Student: The target is the HicB-like antitoxin of toxin-antitoxin system domain-containing protein from Clostridiales bacterium.
Target sequence: MKKFTYPAVLFYDDEEKCYIIAMFDIGLVTSGETVEQAHNNAREMLDAYLECAYAFETDIPEPSSFDIVCKTHPKEMCVLVESTLNDKNKAV
Starting nanobody: QVQLQESGGGLVQAGGSLRLSCAASGSSASRGIRTWYRQAPGKQREWVATMFSRGQAFYASSVEGRFTLSRDNAKNTVYLQMNSLKPEDTAVYYCNLFRKRGMYWGQGTQVTVSS
These effects are what a structure prediction model expects, and real binding may turn out differently. The first candidate combines I33V in CDR1 with F52N in CDR2. How does it fare?

Tutor: It is disfavored by the calculation, so the starting design remains the current lead. There, the binder's I33 sits against the target's I20, and F52 rests on the target's F11, I20, A22 and F24. With both mutations, the model cannot place the nanobody confidently. N52 is probably too short and polar to replace the aromatic packing, though the pair hides each mutation's share.

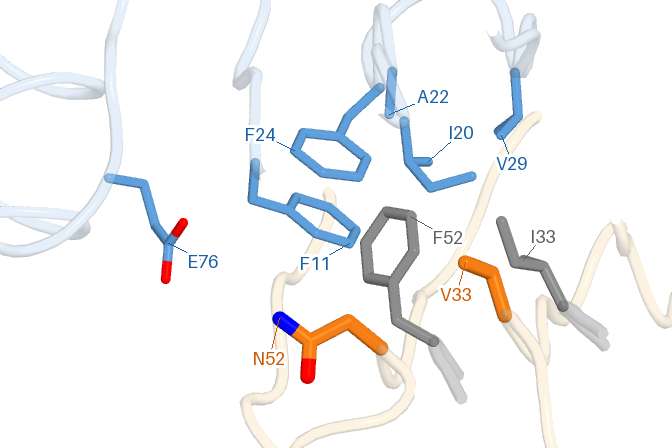
The mutations I33V and F52N near target residues F11, I20, A22, F24, V29 and E76, with the old side chains in gray, the new ones in orange and the target in blue. Dashes in these pictures mark polar contacts in a single prediction; a bond that most other predictions lack is treated as absent in the text.

Student: What about S53D+R54E, two neighbors in CDR2?

Tutor: The calculation disfavors this pair, and neither is kept. S53 hydrogen-bonds to the target's D13 and touches its E15, while R54 lies over the target's F11. The variant has no reliable placement. Two new negative charges beside an acidic stretch of the target would likely be repelled.

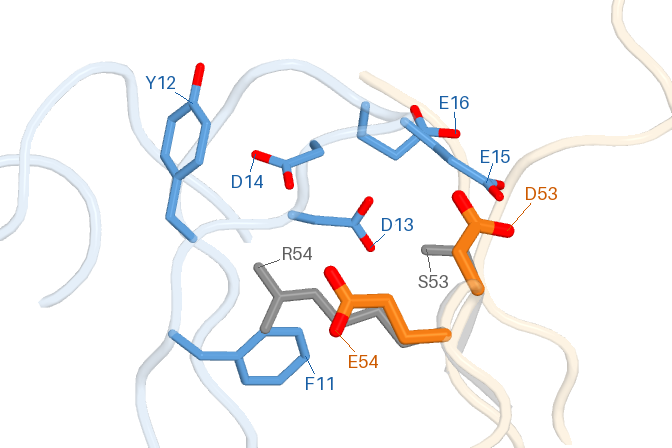
The mutations S53D and R54E, laid onto the earlier design's pose, near target residues F11, Y12, D13, D14, E15 and E16.

Student: And K100E alone, in CDR3?

Tutor: Disfavored, so K100 stays. In the current lead it only brushes the target's E16, K17 and S31, and with E100 the model loses confidence in the whole arrangement. Such light contacts don't explain the result.

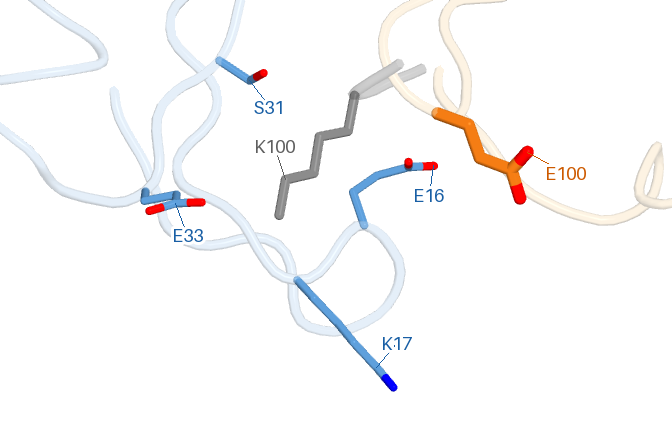
The mutation K100E near target residues E16, K17, S31 and E33.

Student: Back in CDR2, what does S53K do?

Tutor: This candidate is also disfavored by the calculation, and S53 is retained. The serine's hydrogen bond to the target's D13 and its contact with E15 have no dependable counterpart once lysine is there. Lysine's charge should suit those acids, so its bulk may be the problem.

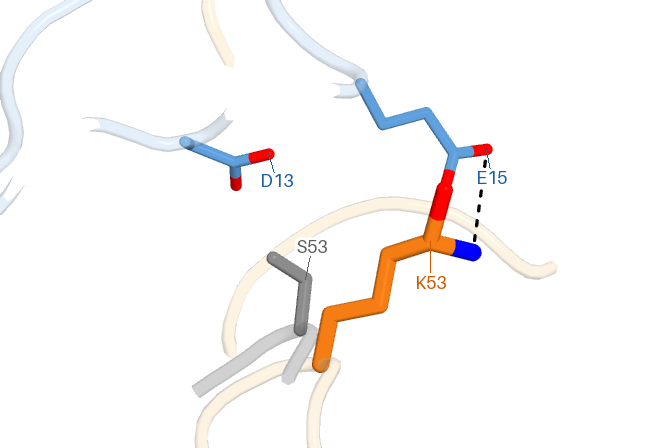
The mutation S53K near target residues D13 and E15.

Student: Then S53T, a much gentler change at the same position?

Tutor: It too is disfavored, and the lead doesn't change. Threonine keeps the hydroxyl that could bond to the target's D13, yet the model finds no trustworthy pose. The added methyl group may be more than this spot accommodates, which would also fit the lysine result.

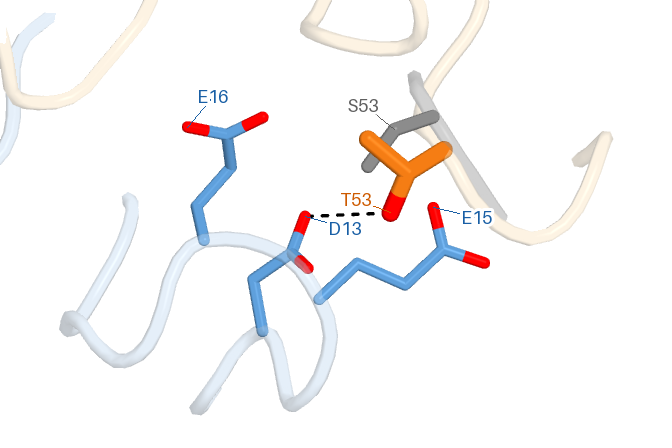
The mutation S53T near target residues D13, E15 and E16.

Student: The next candidate pairs I33R in CDR1 with F58I in CDR2.

Tutor: The calculation disfavors it; both original residues stay. I33 packs against the target's I20, and F58 against its F24 and H73. Neither replacement can be located with confidence. A charged arginine is likely a poor substitute beside I20, but F58I could also contribute.

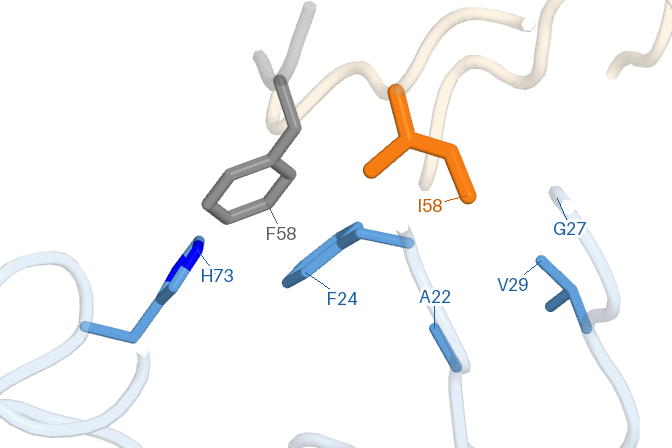
The mutation F58I near target residues A22, F24, G27, V29 and H73.

Student: How about R54Q in CDR2 with F98H in CDR3?

Tutor: That combination is disfavored, so neither goes forward. R54 covers the target's F11, and F98 packs on its V29 and T30; the variant offers no solid pose to compare. Histidine is smaller and more polar than phenylalanine, a plausible handicap against V29, but the two effects aren't separated.

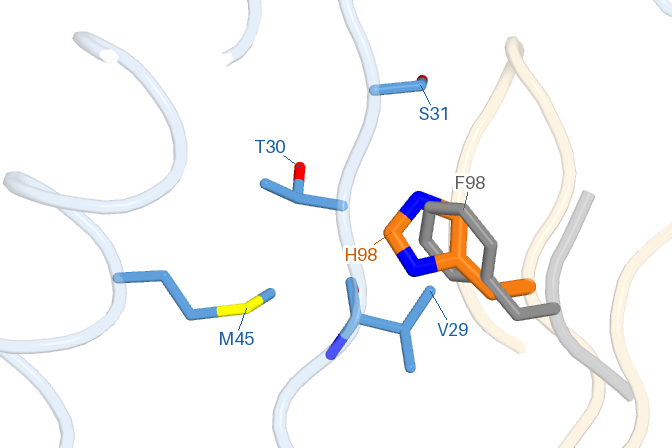
The mutation F98H near target residues V29, T30, S31 and M45.

Student: Now F52K, by itself in CDR2.

Tutor: F52K is favored by the calculation and becomes part of the current lead. F52 had packed on the target's F11, I20, A22 and F24. K52 keeps F11 and forms a salt bridge with the target's E76. The binding pose shifts too: I33 gains contact with F11, and the backbone of S53 now hydrogen-bonds to D13, while W47 leaves G27. The new charge pairing probably helps, alongside that shift.

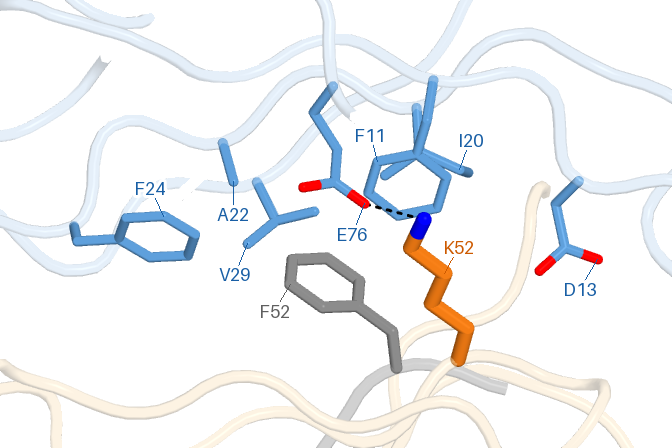
The mutation F52K near target residues F11, D13, I20, A22, F24, V29 and E76.

Student: With K52 in place, what does F58L+K100E do?

Tutor: The calculation is neutral: the candidate comes out about level with the lead, and neither mutation is adopted. In the new pose F58 touches the target's V9, F11, F24 and H73; L58 keeps only F11 and F24. E100 retains its backbone hydrogen bond to the target's E16 but gives up K100's contact with C18 and salt bridge with E33. The binder's R101 pairs with E33 instead, which may offset some of the loss.

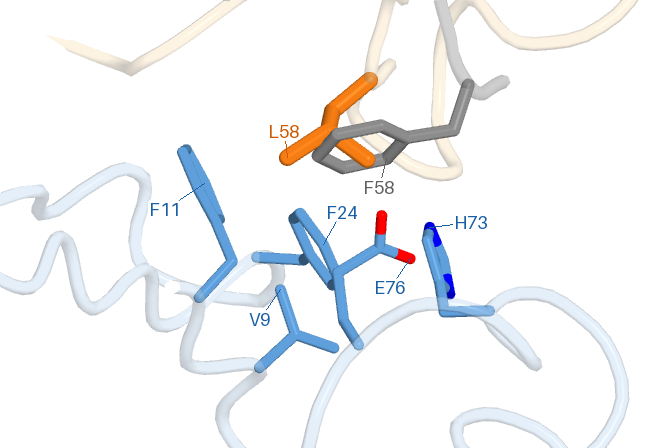
The mutation F58L near target residues V9, F11, F24, H73 and E76.

Student: What about R99K+K100R, both in CDR3?

Tutor: Favored, and both are carried forward. K99 loses R99's salt bridge with the target's E16. R100 keeps the backbone hydrogen bond to E16 and the contact with C18, and its side chain adds a hydrogen bond to E16's backbone, although K100's salt bridge with E33 goes. Elsewhere, the binder's R31 gains a salt bridge with E15. These gains may outweigh the losses, but the result belongs to the pair.

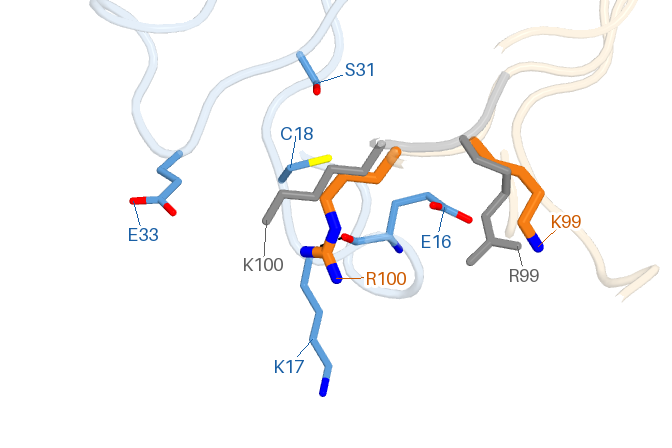
The mutations R99K and K100R near target residues E16, K17, C18, S31 and E33.

Student: Next, G32S in CDR1 plus R54K in CDR2.

Tutor: Strongly disfavored, so both are dropped. Position 32 merely grazes the target's E16 before and after. K54 keeps R54's salt bridge with the target's D14 but loses contact with E15. Farther away, W47 leaves H73 and K52 no longer packs on E76. These modest changes don't account for so large a drop.

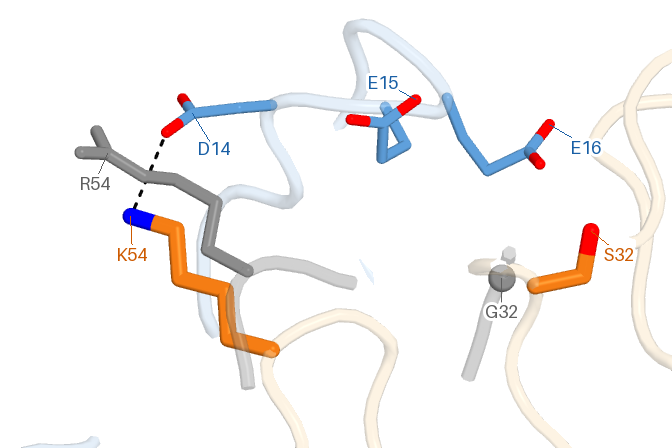
The mutations G32S and R54K near target residues D14, E15 and E16.

Student: And K52F, which puts the original phenylalanine back among the newer mutations?

Tutor: The calculation strongly disfavors the reversal; K52 remains. F52 regains the target's I20, A22 and F24 and still touches F11, but the salt bridge with E76 disappears. The pose shifts as well, with I33 losing F11 and D13. Giving up the charge pairing is a likely cost, and the extra aromatic packing doesn't make up for it.

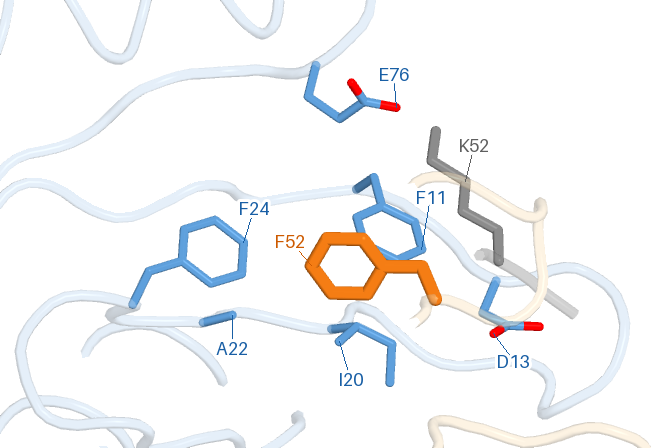
The mutation K52F near target residues F11, D13, I20, A22, F24 and E76.

Student: Does S53A in CDR2 with R100W in CDR3 do anything useful?

Tutor: It is heavily disfavored, and the lead stands. S53 bonds to the target's D13 through both backbone and side chain, and R100 holds E16 and packs on C18. The model can't settle on a pose for the variant. Alanine has no hydroxyl to replace the serine's side-chain bond, a probable loss, though R100W may matter as well.

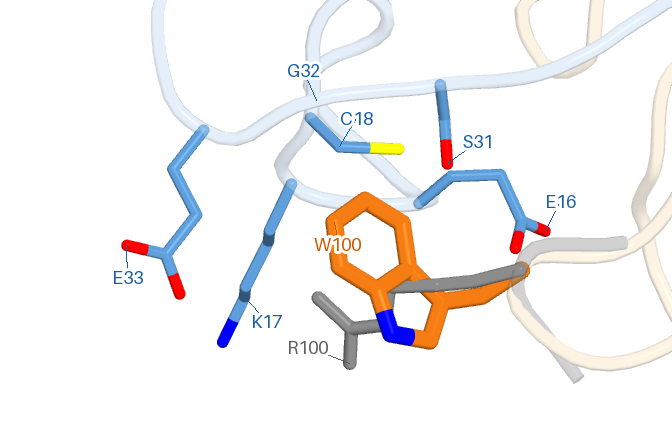
The mutation R100W, laid onto the earlier design's pose, near target residues E16, K17, C18, S31, G32 and E33.

Student: Then Q56E in CDR2 with M103D in CDR3?

Tutor: This candidate is favored by the calculation, and both mutations join the lead. Q56 had only grazed the target's K75 and E76; E56 now sits near E76, a like charge. M103 had packed on the target's V29, whereas D103 makes no lasting contact. The binder's W47 does gain T72, but the contacts give no clear reason for the improvement.

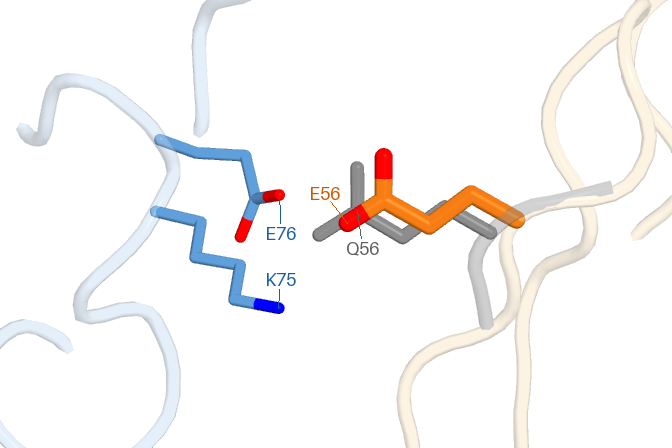
The mutation Q56E near target residues K75 and E76.

Student: Try R31Y in CDR1 with R100Q in CDR3.

Tutor: That is strongly disfavored, so both arginines stay. R31's salt bridge with the target's E15 vanishes, and Y31 finds no stable partner. R100 had bonded to E16, packed on C18 and paired with E33; Q100 just skims E16, C18 and S31. Losing the charge pairing at E15 is a plausible cost, but R100Q's share is unknown.

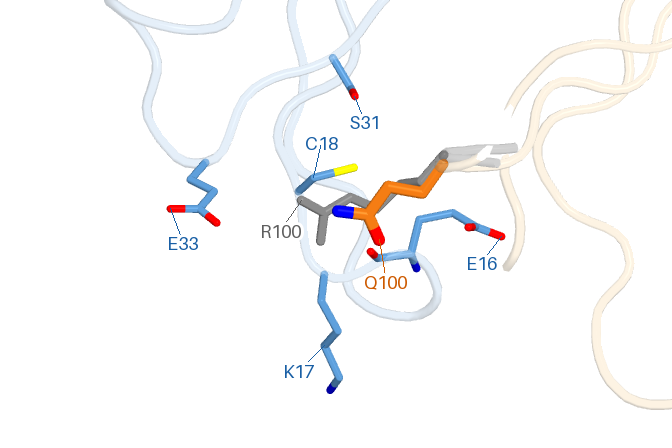
The mutation R100Q near target residues E16, K17, C18, S31 and E33.

Student: And F98W+R100E, both in CDR3?

Tutor: The calculation favors the pair, which enters the lead. F98 already packed on the target's I20, V29, T30 and S31. W98 keeps all of these, reaches E16 and adds a side-chain hydrogen bond to V29's backbone. E100 retains the backbone bond to E16 but loses C18 and the salt bridge with E33. Tryptophan's larger aromatic surface may explain the gain, though the two mutations were not tested apart.

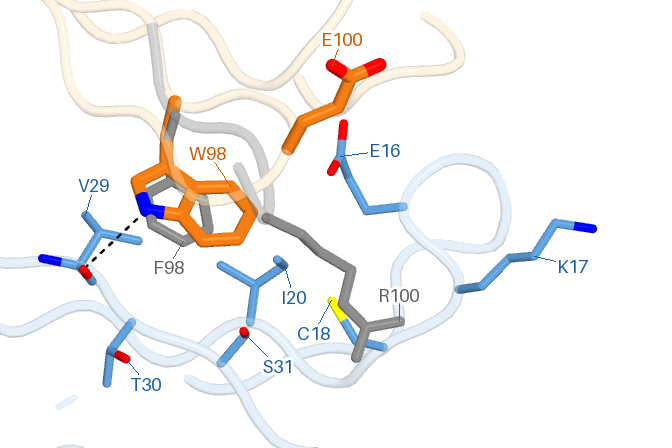
The mutations F98W and R100E near target residues E16, K17, C18, I20, V29, T30 and S31.

Student: What happens with R31H+I33N in CDR1?

Tutor: A large step down: the calculation strongly disfavors it, and neither is kept. R31 pairs with the target's E15 and I33 packs on its I20, but the variant's placement is too uncertain to show what replaces them. Polar asparagine is likely a poor match for I20, with R31H a possible second cause.

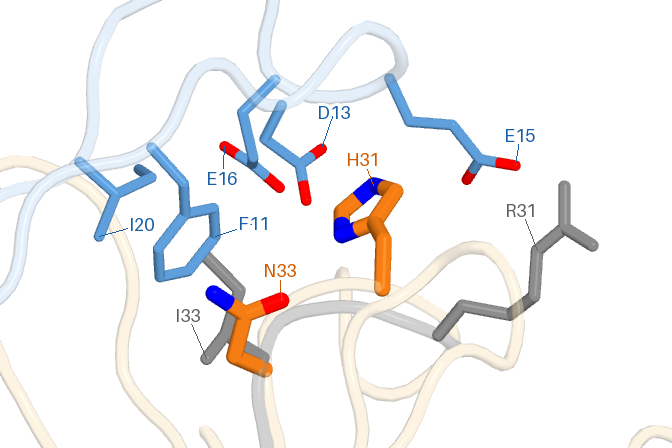
The mutations R31H and I33N, laid onto the earlier design's pose, near target residues F11, D13, E15, E16 and I20.

Student: How about T50S+F58R in CDR2?

Tutor: Strongly disfavored again, leaving the lead intact. T50 barely meets the target's F24, while F58 packs on F11, F24, H73 and E76. No firm pose emerges for the variant. Putting a charged side chain where an aromatic one met F11 and F24 is the likelier fault, although the pair doesn't prove it.

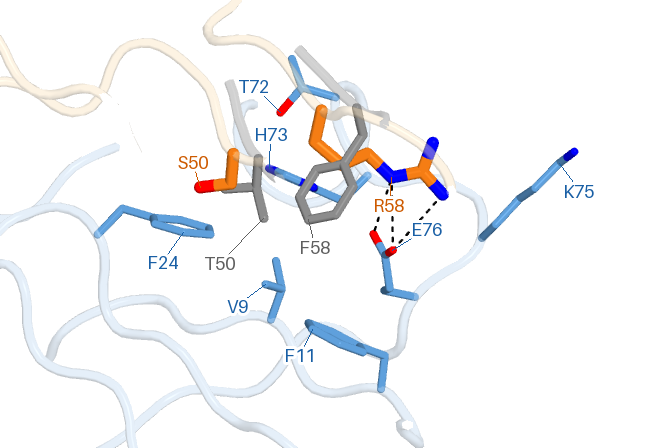
The mutations T50S and F58R near target residues V9, F11, F24, T72, H73, K75 and E76.

Student: And W98N, alone in CDR3?

Tutor: It is strongly disfavored by the calculation, so W98 stays. The tryptophan packs on the target's E16, I20, V29, T30 and S31 and bonds to V29's backbone. With N98 the model has no confident placement. Asparagine is small and lacks an aromatic ring, so it probably can't cover that surface.

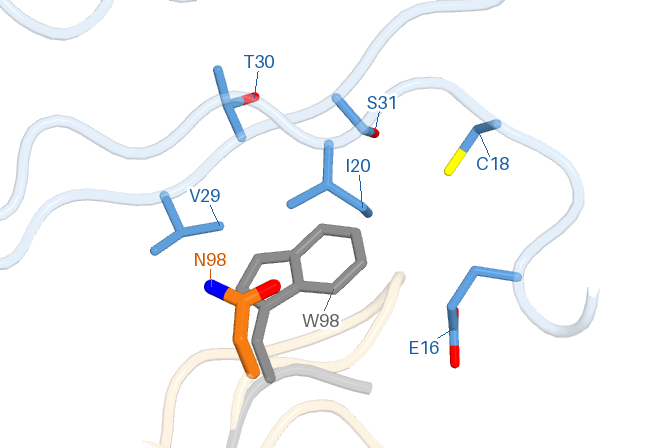
The mutation W98N, laid onto the earlier design's pose, near target residues E16, C18, I20, V29, T30 and S31.

Student: Which design is the overall best, then?

Tutor: The current lead, carrying F52K, Q56E, F98W, R99K, K100E and M103D relative to the start. The calculation favors it strongly over the starting design.
Best design: QVQLQESGGGLVQAGGSLRLSCAASGSSASRGIRTWYRQAPGKQREWVATMKSRGEAFYASSVEGRFTLSRDNAKNTVYLQMNSLKPEDTAVYYCNLWKERGDYWGQGTQVTVSS

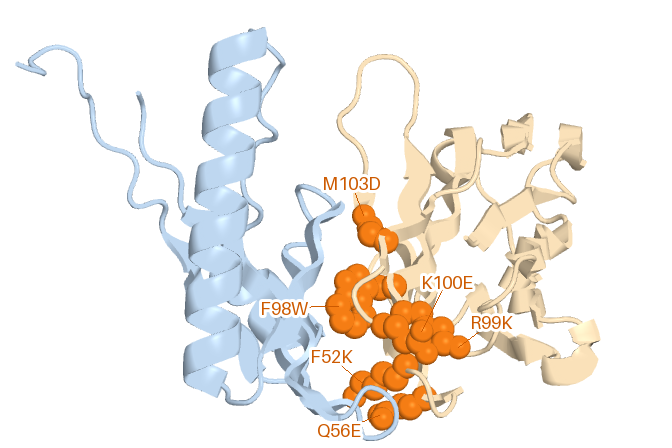
The whole final complex, with the target in pale blue, the binder in pale orange and the side chains that differ from the start as orange spheres.

Student: So what does this target want from a binder?

Tutor: The predictions favor a mix of greasy and positively charged side chains. Position 98 wants a broad aromatic against the target's I20 and V29: asparagine alone fails there, while tryptophan's gain came with R100E. Position 58 also suits phenylalanine, over the target's F11 and F24; leucine was neutral in a pair, and arginine's pair fared far worse. I33 is best left alone, since every pair that changed it lost.

For charge, K52 is the clearest lesson: it was favored alone, and reversing it was strongly disfavored. It reaches the target's E76. R31 and R54 pair with E15 and D14, and every candidate that altered either lost, always alongside another mutation. S53 should stay a small serine bonded to D13, because lysine and threonine each failed there alone.

Position 100 depends on context: glutamate was disfavored alone at first, yet was part of a favored pair later. The gain from Q56E+M103D can't be assigned to either mutation. What the predictions advise against is bulk at position 53, new negative charge at 53 and 54 together, and polar or charged replacements where I33, F58 and W98 meet the target's greasy surface.